The target is a lipocalin-like domain-containing protein from Flavobacteriales.

Target sequence: MKNFFKKFRLFLLLVTVISFTNCEDSNEVVSSELTIQQKVALLEESQWLLKGFEDRVMHTFKDSKQFTYYGTNNVFEENPIPGALNFTIEGNLITIDYNFGNINSYELTFSCNNSIVEFSQNGAVVKTLYKRGSNFQQCL

Starting minibinder: MDDKEIVSKKFKVAHKISGKDFKKVAELLEKYGDEHQGIQVALQMYFLFKAKKASEEQIEGLKSFIKALKDKTENKAKKEFLESMLKKLE

Structure prediction before any mutation:
């Protein structure tokens, strides 16, 4: 009797461990499976270089605002420019207010270990940011 | 309808803004905005026009707008950035 219950408890523990291990793949979420809140959190954690202007324009995201820093030869000014852009989350989109009624919503797609983010409208990539200090070049 | 509302309506369809509209937008941004707003608008339009294959008229309008912004600023980094945008539009 006691040996049977010990073997049964050990079997249940092994099944439980296997089940958690099998579910771990869902916890190692690929960028395409992230919620918009998780995507915005990724934006907020880093400095972002603008594709095509990597040495001249950097963005940060903080307190529901997109900040812009100008640079020369990849040396960025200490302070952002005045007039940071307000952003919100609307459904699964980030919405950025460019002022004067110029409001644009984007789908965010992360790739390359979250070092590349594409801002898309209706399936078309509008702009791309690169995580500063990452090896994003290996995925280009 | 005031000038700000006219600009607002045009930006809701920003990828369709004509070259004539850019001159008006530049005037209204000078009157009611600042150079940083003008530069951020130019940058947004640059990417939208590239993504949506804007017409030659739209590209020329955007180039004129960027040139006007470049001529007004005394900041070297901003001038170089705006010049970089112009070169990528050529």
């Amino acid at each position: 009797m006691k040996n049977f219950f010990k073997k049964f408890r050990l079997f249940l523990l092994l099944v439980t461990v296997i089940s958690f291990t099998n579910c771990e793949d869902s916890n190692e979420v690929v960028s395409s499976e992230l919620t918009i809140q998780q995507k915005v959190a990724l934006l907020e954690e880093s400095q972002w270089l603008l594709k095509g202007f990597e040495d001249r324009v950097m963005h940060t995201f903080k307190d529901s605002k997109q900040f812009t820093y100008y640079g020369t030869n990849n040396v960025f000014e200490e302070n952002p420019i005045p007039g940071a852009l307000n952003f919100t989350i609307e459904g699964n989109l980030i919405t950025i207010d460019y002022n004067f009624g110029n409001i644009n919503s984007y789908e965010l797609t992360f790739s390359c270990n979250n070092s590349i983010v594409e801002f898309s409208q209706n399936g078309a990539v509008v702009k791309t940011l690169y995580k500063r200090g990452s090896n994003f070049q290996q995925c280009l | 309808m005031d000038d700000k509302e006219i600009v607002s309506k045009k930006f809701k369809v920003a990828h369709k803004i004509s070259g004539k509209d850019f001159k008006k937008v530049a005037e209204l941004l000078e009157k009611y905005g600042d150079e940083h707003q003008g530069i951020q608008v130019a940058l947004q339009m640059y990417f939208l026009f590239k993504a949506k294959k804007a017409s030659e008229e739209q590209i020329e309008g955007l180039k004129s707008f960027i040139k006007a912004l470049k001529d007004k600023t005394e900041n070297k980094a901003k001038k170089e950035f705006l010049e970089s945008m112009l070169k990528k539009l050529e």

Every structure and binding outcome here is a computed prediction, with no experimental measurement behind it.

Relative to the starting design, mutating Q44->E and F47->I in helix 3 makes the minibinder a much poorer predicted binder. Originally, Q44 rests against target Y98 and hydrogen-bonds to N102, while F47 lies against target L50, F53, V126 and K127. The variant has no reliable bound model. Isoleucine may be too short to replace the ring, but this pair cannot separate the two mutations.

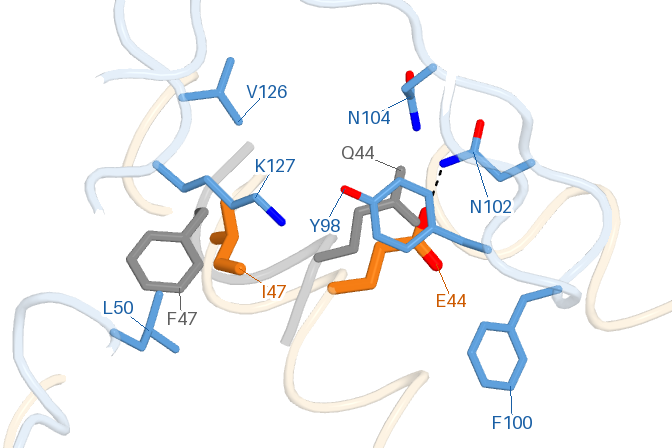
Q44->E and F47->I near target L50, Y98, N102, V126 and K127, with old side chains in gray, new ones in orange and target residues in blue. Each close-up shows one of several predicted models, with close polar atoms joined by dashes; the discussion ignores those that don't recur across predictions.

Y46->E, also in helix 3, appears to impair predicted binding severely. The tyrosine sits against F53, an aromatic residue in a target loop, and with glutamate the complex cannot be placed with any certainty. A charged carboxylate is probably a poor partner for that nonpolar ring.

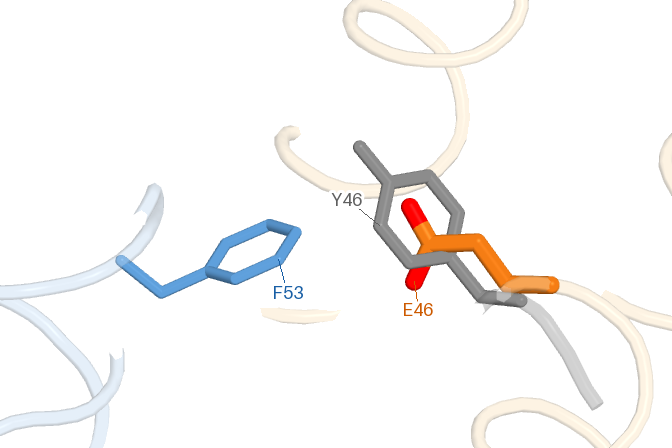
Y46->E beside target F53, with the variant overlaid on the earlier design's pose.

For the Y46->Q variant, we'd expect binding to be weaker than the starting design's. Glutamine only grazes target F53, although binder L43 now reaches that ring. A neutral amide seems easier to accommodate than a charge, but it lacks tyrosine's broad, flat face.

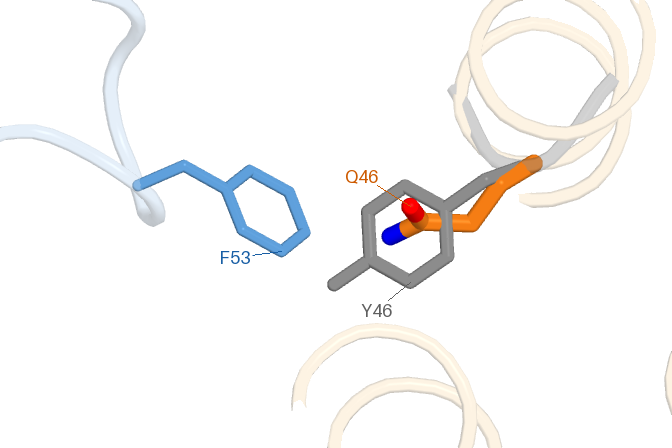
Y46->Q beside target F53.

With S84->D in helix 5, predicted binding is enhanced. Serine hardly reaches target F53 and R56, whereas aspartate settles against F53 and forms a salt bridge with R56. The gain plausibly comes from placing a negative charge beside the arginine, which already pairs with binder E80. This variant becomes the current lead.

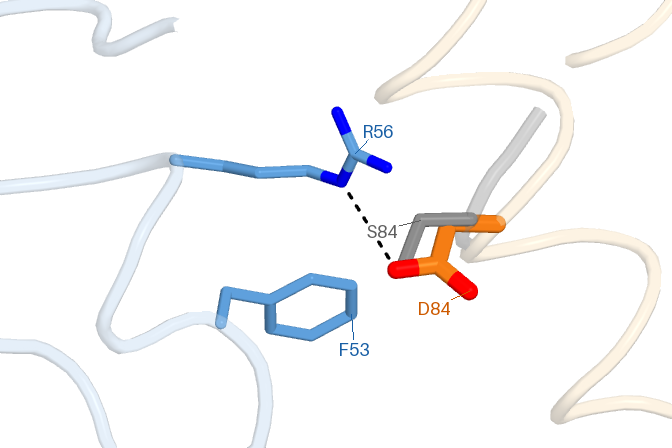
S84->D with target F53 and R56.

Relative to the current lead, V41->H with F81->E gives a much poorer predicted binder. In the lead, V41 of helix 3 only brushes target Y98 and N102, while F81 of helix 5 nestles among target F53, R56, V57 and Y70. No dependable complex emerges for the variant. Putting a charge into that largely nonpolar cluster looks costly, though histidine may contribute too.

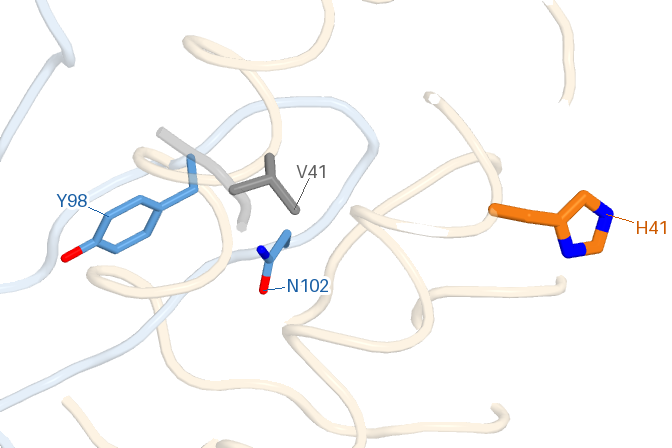
V41->H near target Y98 and N102, with the variant overlaid on the earlier design's pose.

V41->Q on its own appears to impair binding sharply, and the prediction again finds no trustworthy pose. Valine's faint contact with target Y98 and N102 does not explain so large a loss. Perhaps the position needs a compact, nonpolar side chain, in which case F81->E need not be solely responsible for the previous result.

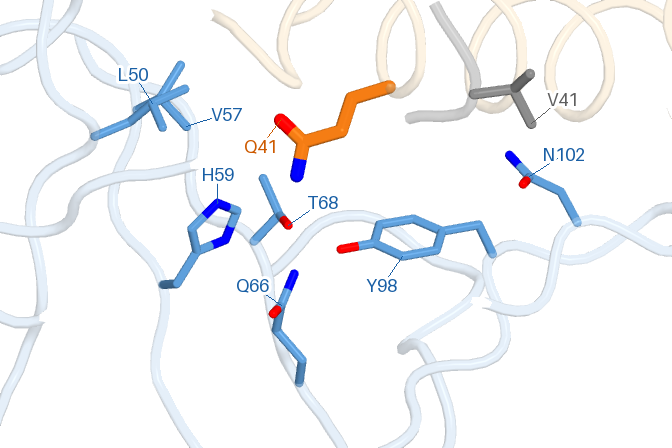
V41->Q with nearby target residues, including Y98 and N102.

For Q44->E alone, we'd expect binding to be on par with the current lead's. Glutamate stays against target Y98 and trades the hydrogen bond to N102 for bonds to N104 and Y106, plus a salt bridge with K127. The cost of removing water from the charge may offset these new partners. The lead is unchanged, and suspicion for the first variant shifts toward F47->I, although that pair was made before S84->D.

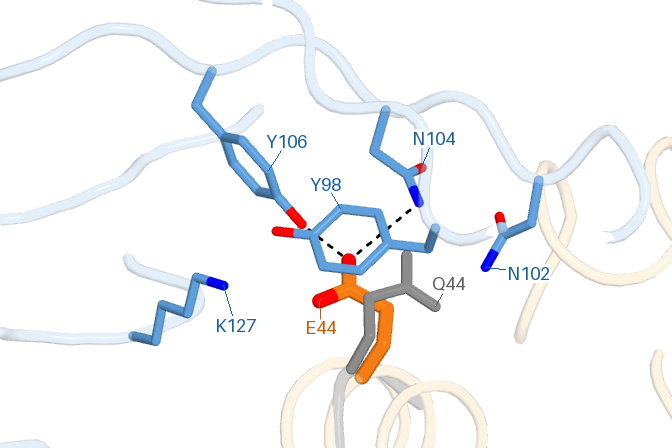
Q44->E among target Y98, N102, N104, Y106 and K127.

With Q40->N in helix 3, predicted binding is diminished. Glutamine lies against target I81 and L85 and hydrogen-bonds to the backbone of G83. Asparagine keeps only a glancing contact with L85, and binder L48 also loses target V126. The amide is the same but sits one methylene closer to the helix, so reach is the likely problem.

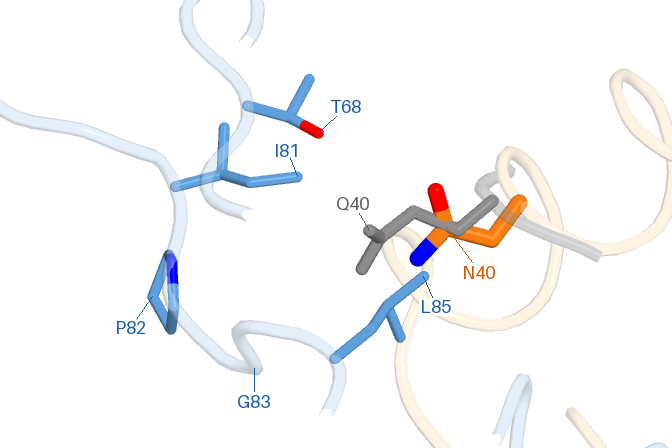
Q40->N near target I81, G83 and L85.

Relative to the current lead, Q44->M with Y46->A makes a far poorer predicted binder, with no convincing bound arrangement. Methionine cannot reproduce glutamine's hydrogen bond to target N102, and alanine removes the ring that meets target F53. The latter fits the earlier results at position 46, but either mutation could contribute.

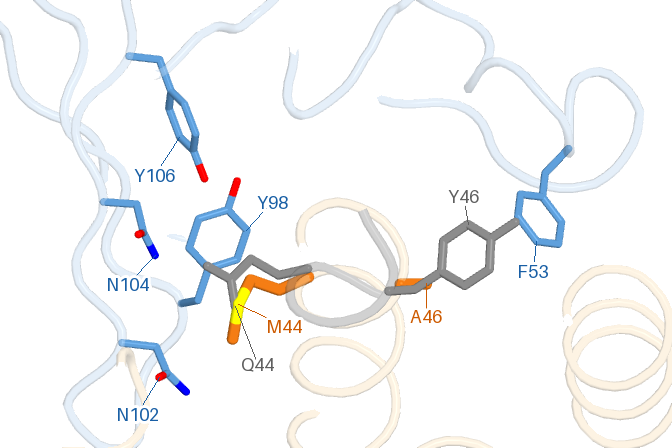
Q44->M and Y46->A near target F53, Y98 and N102.

Y46->F together with A51->R, both in helix 3, appears to improve predicted binding. Phenylalanine keeps the contact with target F53, and arginine lies against target V126 as alanine did, perhaps offering more surface through its long aliphatic stem. Elsewhere, binder K4 reaches target F100, and binder N75 hydrogen-bonds to target E77. Binder Q40 moves from target I81 and L85 to Y98, while binder F47 loses V126. Neither mutation can take sole credit, and both pass into the new lead.

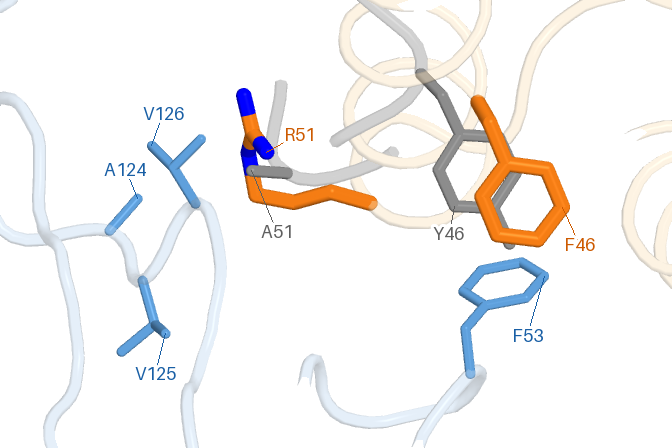
A51->R and Y46->F with target F53, A124, V125 and V126.

For F11->T with R51->K, we'd expect binding to be much weaker than the current lead's. F11, in helix 1, rests on target N102, whereas threonine finds no stable partner. Lysine loses arginine's contact with target V126 and merely skims V125. Binder H36 gains target G83, but binder K4, S8 and Q40 lose target F100, G101 and Y98, respectively. Both substitutions may loosen the fit, even though lysine preserves the charge.

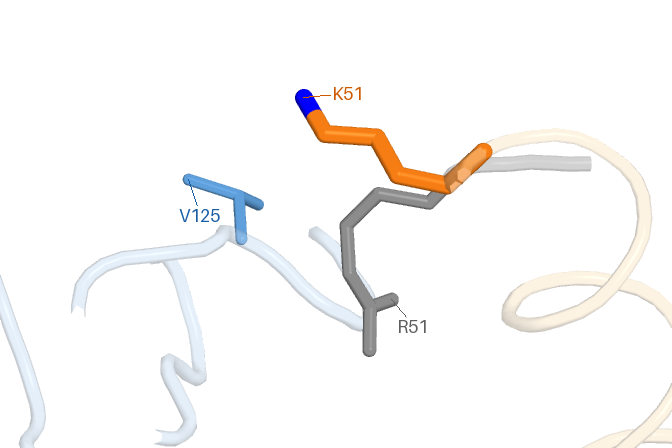
R51->K near target V125, with the previous binder overlaid on the new pose.

With F11->H and I39->A, predicted binding is greatly diminished. Histidine has no persistent target contact, while position 39 in helix 3 scarcely meets target Y70 before or after. The binder shifts: its Q40 regains target L85, but the same contacts with F100, G101 and Y98 disappear. Since both variants replacing F11 share these losses, its large hydrophobic ring may help position this side of the binder, though neither isolates it.

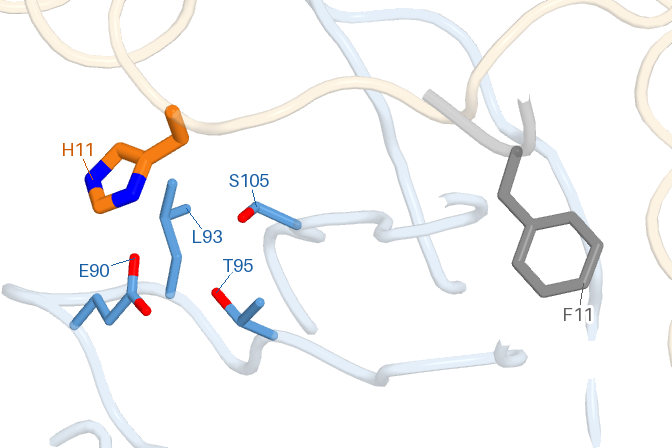
F11->H with target E90, L93, T95 and S105, the previous binder overlaid on the new pose.

Relative to the current lead, Y32->Q with F47->Y yields a much poorer predicted binder. Position 32, in helix 2, still touches target F100, but without an aromatic ring. Tyrosine at 47 keeps target L50 and hydrogen-bonds to the backbone of target K51, while losing F53 and K127. Binder Q40 and R51 also lose target Y98 and V126. The added hydroxyl may pull the ring out of its seat, although Y32->Q could share the blame.

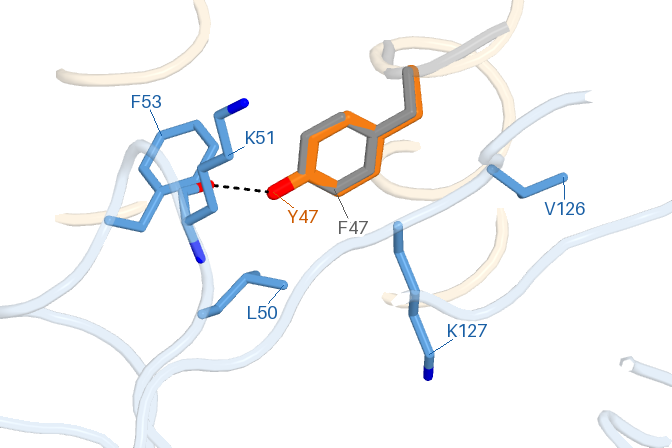
F47->Y among target L50, K51, F53, V126 and K127.

K88->L in helix 5 appears to impair predicted binding heavily, leaving the bound pose uncertain. Lysine lies along target F53 and, in the starting design, also hydrogen-bonds to the backbone of target G52. Leucine is shorter, branched and uncharged, so this site may need lysine's reach and polar tip as well as nonpolar surface.

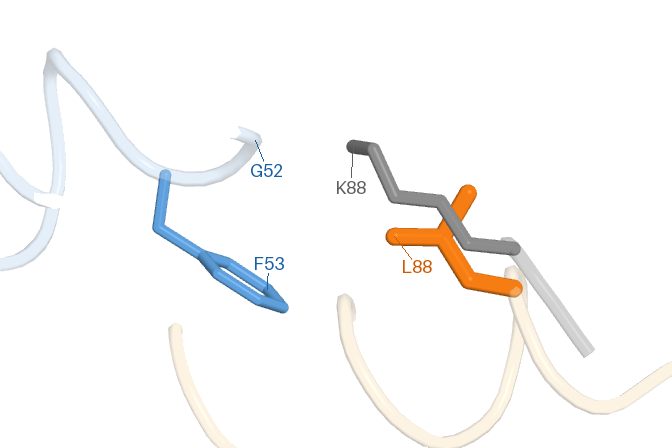
K88->L beside target G52 and F53.

For H36->N with F46->Y, both in helix 3, we'd expect binding to be stronger than the current lead's. Histidine touches target I81 and P82, while asparagine keeps only I81. The restored tyrosine still meets target F53, and binder V7 gains target F100. These contacts do not clearly explain the improvement, but they suggest that either ring suits position 46. Both mutations are carried forward.

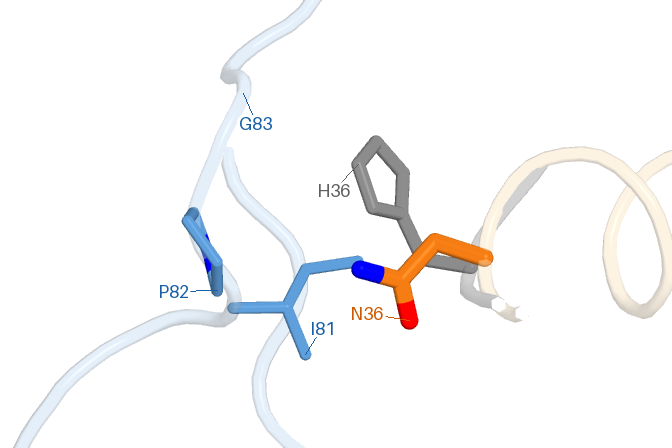
H36->N near target I81, P82 and G83.

With Q40->E and L43->Y in helix 3, predicted binding is diminished. Glutamate stays against target Y98, and tyrosine keeps leucine's contact with target L50 while adding a hydrogen bond to target H59. Binder Q44 and D84 also gain packing against target Y98 and R56. The contact gains leave the decline unexplained, though an unpaired charge at 40 or crowding at 43 could be responsible. The lead stands.

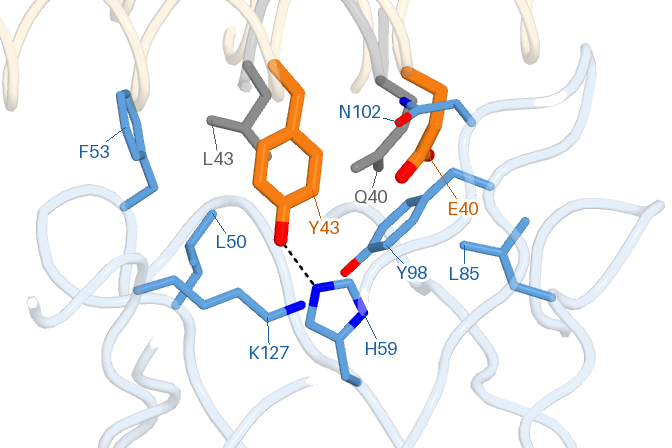
L43->Y and Q40->E with target residues including L50, H59 and Y98.

The best design overall combines H36->N, A51->R and S84->D. It is predicted to bind far better than the starting design, with a confidently modelled interface.

Final sequence: MDDKEIVSKKFKVAHKISGKDFKKVAELLEKYGDENQGIQVALQMYFLFKRKKASEEQIEGLKSFIKALKDKTENKAKKEFLEDMLKKLE

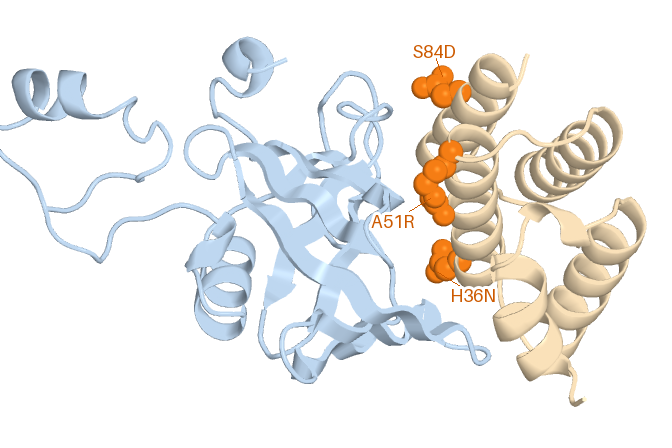
The final complex, with the target in pale blue, the binder in pale orange and side chains that differ from the start as orange spheres.

The predictions favor a binder that surrounds target F53 using helices 3 and 5. That means tyrosine or phenylalanine at binder position 46, phenylalanine at 47 and 81, and the long side chains of M85 and K88. Binder L43 and F47 cover target L50, while F81 extends to target V57 and Y70. Beside this nonpolar patch, target R56 favors acidic partners at binder 80 and 84, even with target D55 close to the latter.

At a second patch, target F100 is enclosed by binder K4, V7, L28, L29 and Y32. The models favor glutamine at binder 40, against target Y98, and accept glutamine or glutamate at 44, near target N102. Asparagine at 36, by target I81, and arginine at 51, by target V126, belong to the best design, though neither was tested alone.

The predictions argue against losing the ring at binder 46, shortening Q40, putting glutamine at 41 or putting leucine at 88. Replacing binder F11, F47 or F81 also looks risky, on evidence from paired mutations. Added hydrogen bonds are not enough in themselves: the models favor designs that keep the aromatic packing intact and place charge beside a complementary partner.